# Shaping a minibinder against pseudouridine synthase

The target is pseudouridine synthase: MKSSKFKFEAAILYEDADFILINKPPFISTLEDRQDPVNILALAREYEPDAQVCHRLDKDTSGVLAIARHPDAYRHLSMQLENRQVTKIYHAVVDGTHNFTNQLVDAPILKQNDGTVKISRSGKEAQTWFTSLQAYKNHTLVACKPVTGRMHQIRIHLARLGASITGDTLYGGKPFFVSEVKRGFNLKKMTEEEPLMKRMALHAQSLQFLLPDGKEITTEAPYPKDFQALIRQLASHKR

The starting minibinder is: MIFYYLDRDGKVHMDIDENGKVSNFILDLDEEEKEELIAYADEFLEEYEDNDNYFMRANIFREVKKFLEKELE

Predicted starting complex, target first:
């Protein structure tokens, strides 16, 4: 019954003859995962048989994902990605209060054997811009603009700034519990409280690129329920 | 920009795309040339397969490399 919760057509944010842009929900992989028969590409091909995904979002990352309807569209957008002509904006909730204003992290990323990354001079080029959108008592909503697309790039670059993504325990972020902002929450004393978000607070907010006719489009994805709930809790506590 | 790809008939193509002007060549590769293209694909993948901006060409090079390696067996 997993497919009854996600309907591909309902996730479409923009569609024309060349592209389909969707709001990918969290917890669905972009490509085939050997243990999970449901993925975005397979669902997209039920809708458009020639569909190709132009980039990836992690299984746990929500937001804008671009799907090409045919090979020429696939090449068109993929060339823009390679030439850094696509603007990707992510929103992240990070631990701590930070006042970033177009803050650059230009720090190479080295992939490690344990599946993590570190910043290292021997790593590969990676650049991300950060701007704080809203400060809360102990958290900040940050706009993240990656120029490159290296593994865990936003995550490790935010950690470098001391602003680890909330829930990103691999790189120093802490889960968020509603009891942190509301006294008396979880009054059932014999149970452990679960984090409000069961993933790191990261959302692919918008994607901007040129259509084949030269028109520039920007597609924005609304926050999924868990990200929206986090923002509401943070805002209501420190208004 | 230079793209290599494999068509449905098993032919390797090289497209040269300069600002929308595409020149296409179907390659008739001998064994040495197949080995050279495999090495080029390996070099590309080593640098770019972990950069999501290169997702399309990384996939293409993996496919072309796999095909050429079978051709050389």
């Amino acid at each position: 019954m997993k497919s009854s919760k996600f309907k591909f057509e309902a996730a479409i944010l923009y569609e024309d003859a060349d592209f389909i842009l969707i709001n990918k929900p969290p917890f669905i992989s972009t490509l085939e995962d050997r243990q999970d028969p449901v993925n975005i590409l397979a669902l997209a091909r039920e809708y458009e048989p020639d569909a190709q995904v132009c980039h990836r979002l992690d299984k746990d990352t929500s937001g804008v994902l671009a799907i090409a309807r045919h090979p020429d569209a696939y090449r068109h957008l993929s060339m823009q990605l390679e030439n850094r002509q696509v603007t990707k904006i992510y929103h992240a909730v990070v631990d701590g209060t930070h006042n970033f204003t177009n803050q650059l992290v230009d720090a190479p990323i080295l992939k490690q054997n344990d599946g993590t990354v570190k910043i290292s001079r021997s790593g590969k080029e990676a650049q991300t811009w950060f701007t704080s959108l809203q400060a809360y008592k102990n958290h900040t909503l940050v706009a993240c603009k990656p120029v490159t697309g290296r593994m865990h790039q936003i995550r490790i670059h935010l950690a470098r700034l001391g602003a680890s993504i909330t829930g990103d325990t691999l790189y120093g972020g802490k889960p968020f519990f509603v009891s942190e902002v509301k006294r008396g929450f979880n009054l059932k004393k014999m149970t452990e409280e679960e984090p409000l978000m069961k993933r790191m607070a990261l959302h692919a907010q918008s994607l901007q690129f040129l259509l084949p006719d030269g028109k520039e489009i920007t597609t924005e994805a609304p926050y999924p329920k868990d990200f929206q709930a986090l923002i509401r809790q943070l805002a209501s506590h420190k208004r | 920009m230079i793209f290599y790809y494999l068509d449905r008939d098993g032919k390797v193509h090289m497209d040269i795309d300069e600002n929308g002007k595409v020149s296409n060549f179907i390659l008739d590769l001998d064994e040495e040339e197949k080995e050279e293209l495999i090495a080029y694909a390996d070099e590309f993948l080593e640098e770019y397969e972990d950069n999501d901006n290169y997702f399309m060409r990384a996939n293409i090079f993996r496919e072309v490399k796999k095909f050429l390696e079978k051709e050389l067996e």

Every structure and binding effect described here is predicted by computer, not measured.

## The loop around binder position 53

The first trial is D17Q/N53M. Binder D17, in the second strand, rests against target M79, while loop residue N53 touches target L81 and hydrogen-bonds to K88 and the V147 backbone. The pair is predicted to be harmless, and the starting design remains the current lead. Q17 hydrogen-bonds to target N83, and M53 lies against target L81 and T148, perhaps making up in packing what it loses in hydrogen bonds.

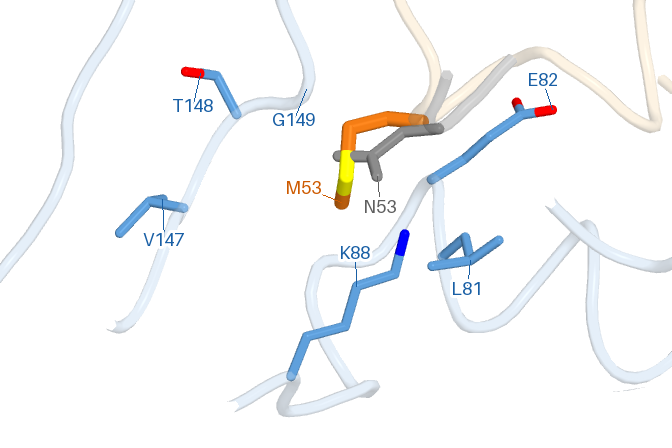
Binder N53M, with the old side chain in gray, the new one in orange, and target residues including L81, K88 and T148 in blue. The close-ups each come from a single predicted structure, whose polar contacts are dashed; only those that persist from model to model count as bonds in the text.

N53R/Y54N/M56A changes the same asparagine, along with binder Y54, which touches target E82, and M56, which meets target Y74, R75 and S78 from the second helix. It is predicted to destabilize the complex. R53 reaches the target's E82 backbone but sits close to its positively charged R84, while A56 contacts target C54, Y74 and S78. Charge repulsion and the smaller side chain at 56 may both contribute.

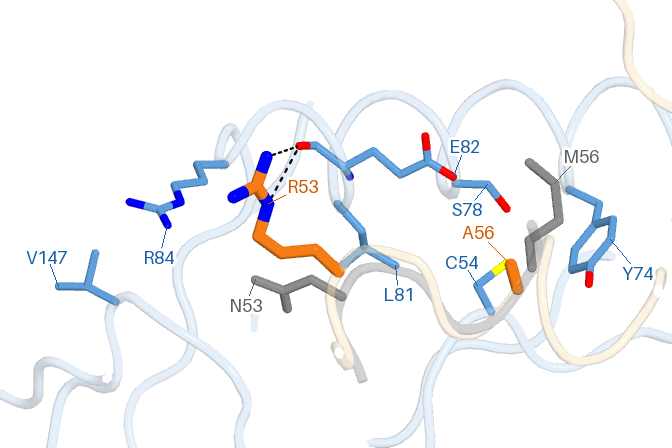
Binder N53R and M56A with target C54, Y74, S78, E82 and R84.

E46I/E47N/N53E combines an acid at 53 with changes in the first helix, where binder E46 and E47 make backbone hydrogen bonds to target K124 and R150, respectively, and E47 also pairs with the charge of R150. The predicted effect is neutral, so the current lead stays. E53 gains a salt bridge to target R84, but the helix's bonds disappear, as do binder D50's salt bridges to target K124 and R150. Gains and losses may cancel.

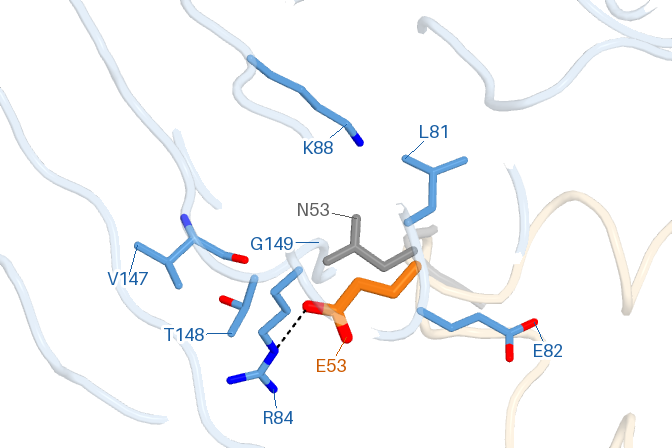
Binder N53E with target L81, R84, K88 and V147.

D52Y/F55Y/R57Y introduces three tyrosines. Binder D52 bonds to target R56 and G149, F55 nestles against target L31, V53 and R56, and R57 forms a salt bridge with target E82. The combination is predicted to be very harmful. No reliable bound arrangement emerges, so the new contacts are unknown, though replacing two paired charges with bulky rings is a plausible cause.

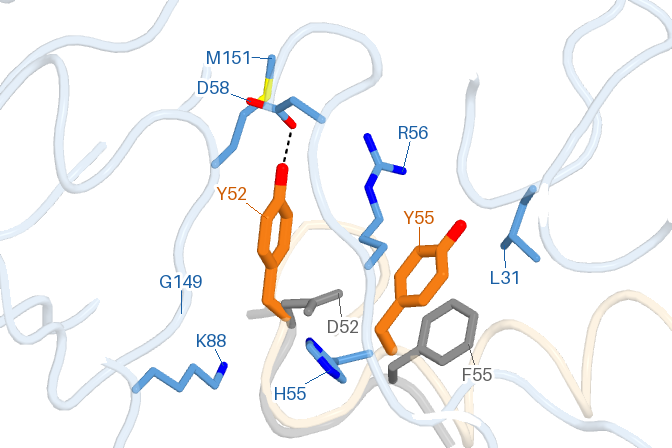
Binder D52Y and F55Y with target L31, H55, R56 and G149.

N53D/F61L replaces the asparagine bonded to target K88 and V147, plus a second-helix phenylalanine with no lasting target contact. This is predicted to stabilize the complex and becomes the current lead. D53 forms a salt bridge with target R84, L61 stays off the target, and binder Y5 gains contacts with target P71 and Y74. The charge pair is a likely contributor, although F61L could act through the binder's fold.

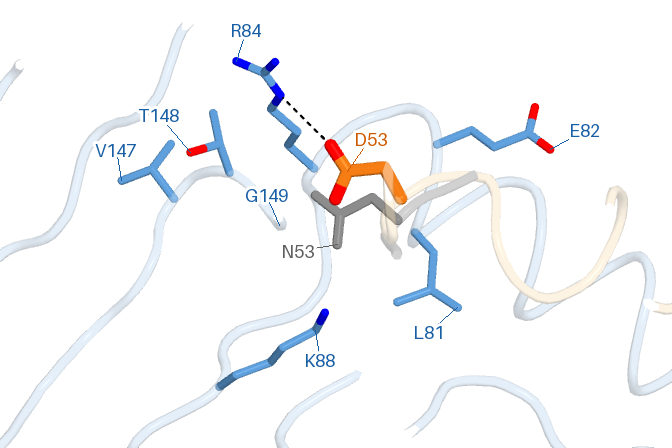
Binder N53D with target R84, K88 and V147.

## The second helix and its neighbors

M56P/N59H/I60Q alters one face of the second helix. In the current lead, M56 touches target Q52, C54, Y74 and S78, N59 meets target L31 and Q52, and I60 lies against target Q52 and Y74. The set is predicted to be helpful, and all three substitutions carry forward. P56 fits among target C54, Y74, S78 and L81, with a backbone hydrogen bond to Y74. H59 keeps the contact with target L31, and Q60 hydrogen-bonds to target Q52. Proline often suits the first turn of a helix and may steady this one, but its contribution is not isolated.

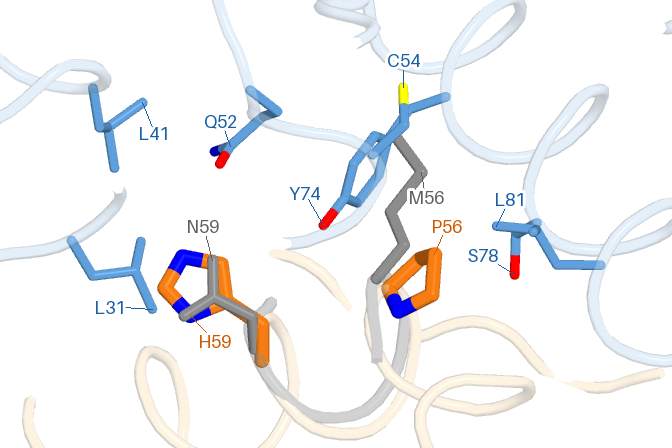
Binder M56P and N59H with target L31, Q52, C54, Y74 and L81.

Next comes M1Q/E49D/F55T. Binder M1 touches target M79, the backbone of loop residue E49 bonds to target R56, and F55 spans target L31 and V53 through R56. The change is predicted to destabilize the complex severely. Q1 still meets target M79, but the binder shifts: D49 engages target M151, T55 only grazes target E82, and D52 loses its salt bridge to target R56. Threonine probably cannot fill the space the ring leaves.

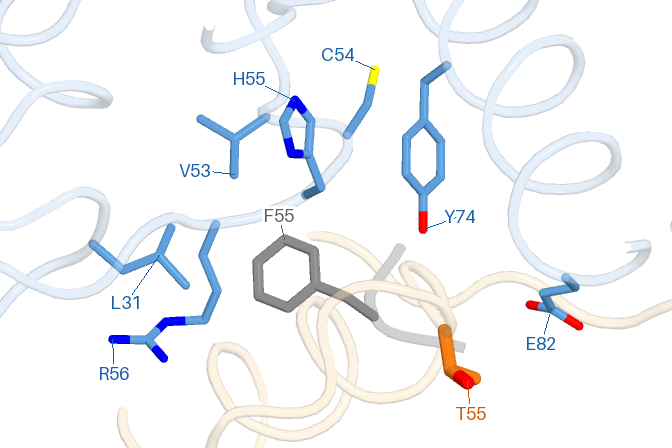
Binder F55T with target L31, V53, C54, H55 and R56.

In D17E/H59Y/Q60H, the outgoing D17 contacts target R75 and M79, H59 touches target L31, and Q60 meets target Q52 and Y74. These substitutions are predicted to be harmful. Much of the packing survives, but E17 lacks the salt bridge to target R75 and H60 lacks the hydrogen bond to target Q52. Two larger side chains on the helix may suit this partly polar patch less well.

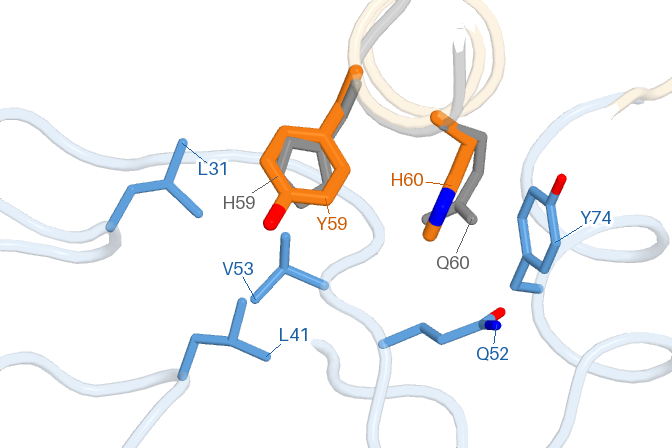
Binder H59Y and Q60H with target L31, Q52 and Y74.

M1W/D53I/Q60I replaces the methionine beside target M79, the aspartate bonded to target E82 and R84, and the glutamine bonded to target Q52. A large destabilization is predicted. W1, I53 and I60 lean on target M79, T148 and Y74, respectively, without the polar bonds. That loss may matter, but it hardly explains the size of the effect, since a nonpolar residue at 53 is tolerated in the first trial and I60 is the original residue.

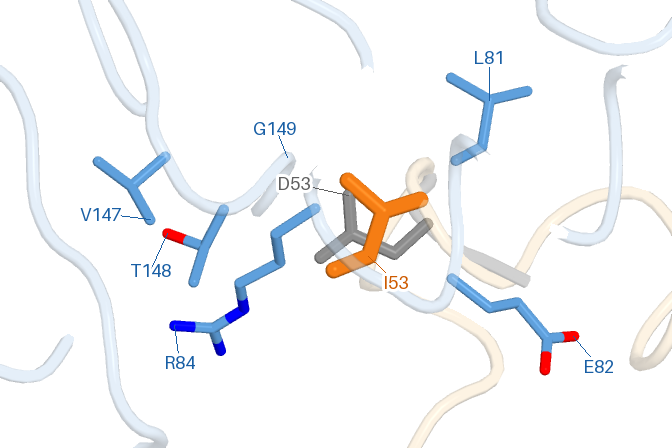
Binder D53I with target E82, R84 and T148.

V22Y/D50G/F55E changes third-strand V22, which touches target R75, binder D50, which pairs with target K111, and the F55 ring beside target L31 and R56. It is predicted to be strongly harmful. Y22 stays against target R75 and G50 bonds to the target's M151 backbone, but E55 loses target V53, C54 and H55. A charged group is probably a poor replacement for a ring in this spot.

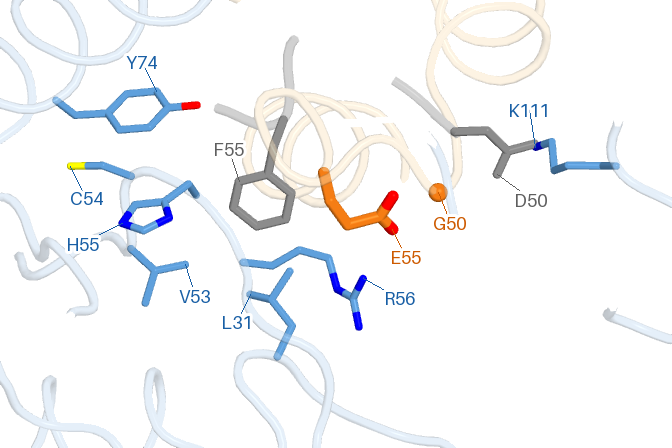
Binder F55E and D50G with target L31, V53, R56 and K111.

## The edges of the interface

Of the residues changed in N19G/L45I/H59I, only H59 steadily touches the target, at L31. The trial is predicted to be harmless but is not carried forward. Loop residue G19 and first-helix I45 make no lasting contact, and I59 merely brushes target L31, Q52 and Y74. Binder E63 gains bonds to target R45 and Q52, which may compensate.

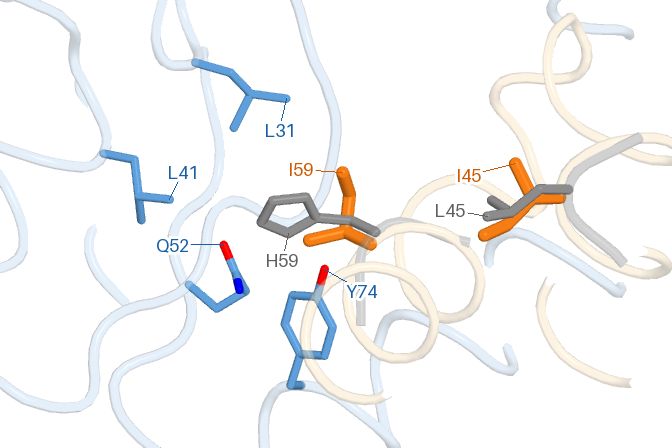
Binder H59I and L45I with target L31, Q52 and Y74.

Y5R/D50S swaps a first-strand tyrosine resting on target P71 and the loop aspartate paired with target K111. Predicted stability is essentially unchanged, and the current lead stands. R5 keeps the contact with target P71, while S50 only skims the target around R56 and G149. The salt bridge to target K111 therefore seems dispensable.

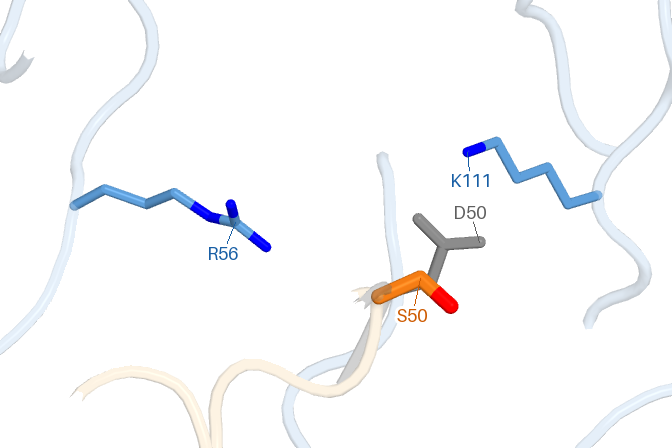
Binder D50S with target R56 and K111.

N24K/K34M/D53E changes two residues without steady target contacts, in the third strand and first helix, and lengthens the acid paired with target R84. Predicted to stabilize the complex, it becomes the current lead. K24 forms a salt bridge with target D72, despite the like charge of R75 nearby. E53 keeps its bridge and also touches target T148, M34 stays off the target, and binder H59 gains a hydrogen bond to target Q52. The added charge pair and longer reach may both help.

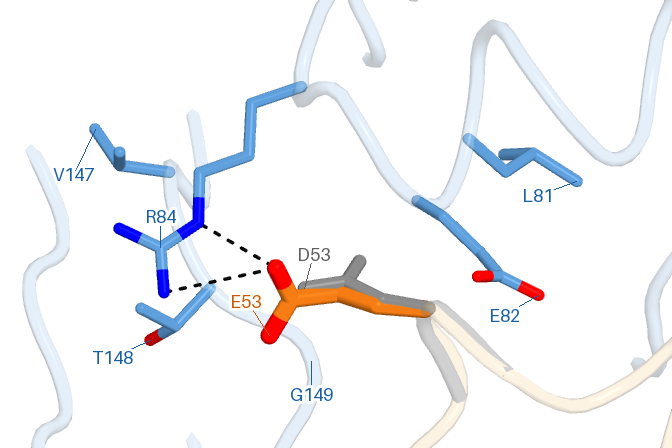
Binder D53E with target E82, R84 and T148.

## The start of the second helix

E53N/P56M/H59N restores three original residues. Beforehand, E53 meets target R84 and T148, P56 sits among target C54, Y74, S78 and L81, and H59 touches target L31 and Q52. The reversal is predicted to be harmful. N53 trades the salt bridge for a bond to the target's V147 backbone, M56 additionally reaches target L77, and N59 bonds to target Q52 and Y74. These contacts apparently do not repay the loss of the charge pair and proline's rigidity.

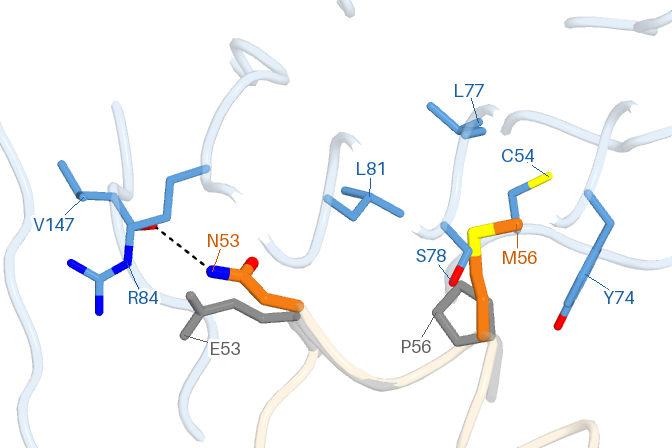
Binder P56M and E53N with target Y74, L77, R84 and V147.

N51S/P56Y/R57M alters a loop asparagine in light contact with target G149 and R150, the proline beside target Y74, and the arginine paired with target E82. The complex is predicted to be greatly destabilized. S51 remains peripheral, Y56 lies toward target R45, Q52 and V53, and M57 makes only a backbone hydrogen bond to target Y74. Tyrosine may be too large for proline's niche, and methionine cannot replace the salt bridge.

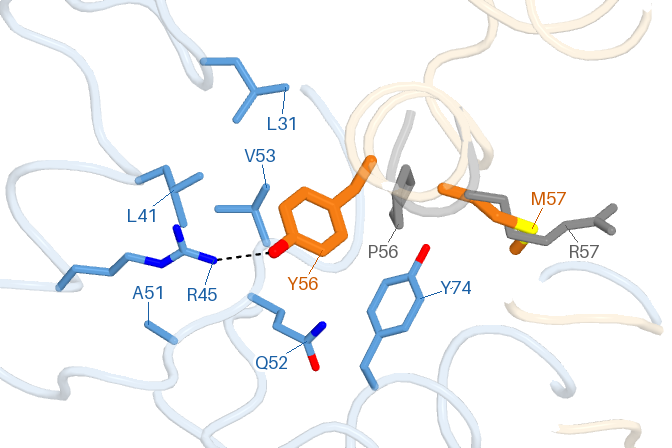
Binder P56Y and R57M, with the old binder laid onto the new pose, beside target R45, Q52, V53 and Y74.

R8Q/K24Y/R57N replaces three basic binder residues that pair with the target's D50, D72 and E82, respectively. This is predicted to be highly harmful. Q8 hydrogen-bonds to target D50 and Y24 to target D72 and R75, while N57 scarcely reaches target Y74. Neutral groups seem to be poor substitutes opposite these acids, though the three effects cannot be separated.

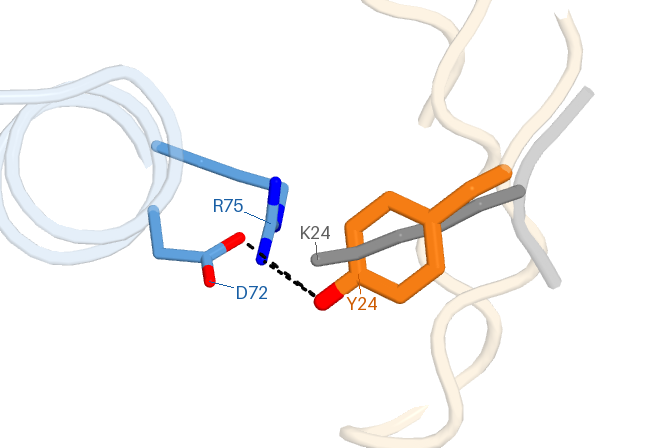
Binder K24Y with target D72 and R75.

F55Y/P56A adds a hydroxyl to the ring lying along target L31 and V53 through R56, and removes the proline among target C54, Y74, S78 and L81. The pair is predicted to destabilize the complex sharply. Y55 loses target C54, A56 loses target S78 and L81, and binder E49 and D52 lose bonds to target R56. The hydroxyl may disturb a close fit while alanine leaves the adjoining niche underfilled.

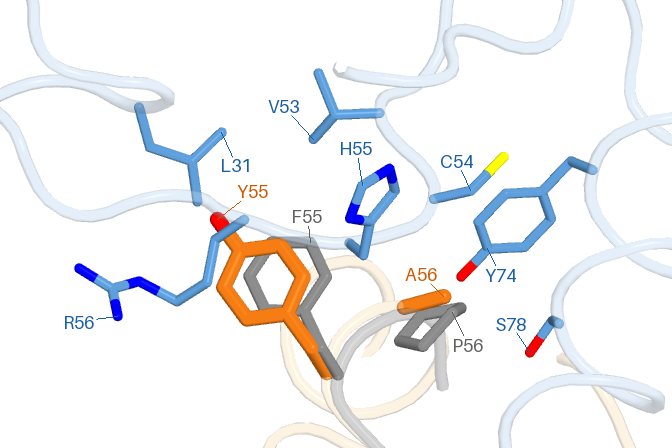
Binder F55Y and P56A with target L31, C54, R56, Y74 and S78.

## The interface as a whole

The best design carries N24K/K34M/N53E/M56P/N59H/I60Q/F61L and is predicted to form a far more stable complex than the starting design, with a confidently modelled interface.

Its sequence is: MIFYYLDRDGKVHMDIDENGKVSKFILDLDEEEMEELIAYADEFLEEYEDNDEYFPRAHQLREVKKFLEKELE

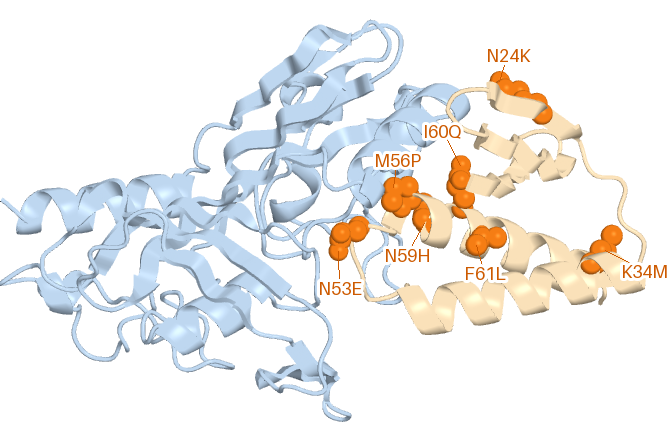
The final complex, with the target in pale blue, the binder in pale orange and side chains that differ from the start as orange spheres.

The predictions favor a compact nonpolar center: phenylalanine at binder position 55, against target L31 and V53 through R56, and proline at 56, among target C54, Y74, S78 and L81. Beside it, binder H59 and Q60 offer polar side chains that can also pack around target Q52 and Y74.

Around that center, they favor complementary charges. Binder acids at 52 and 53 face target R56 and R84, while binder R57, K24 and R8 face target E82, D72 and D50. Binder positions 5 and 50 appear more forgiving, and 59 tolerates isoleucine.

Because every trial combines substitutions, these preferences are inferences. The clearest things to avoid are replacing binder F55, even with tyrosine, and removing the charge of binder R57, since every trial that does either is predicted to be very harmful. The predictions also disfavor alanine or tyrosine at binder position 56, and a positive charge at 53 beside target R84.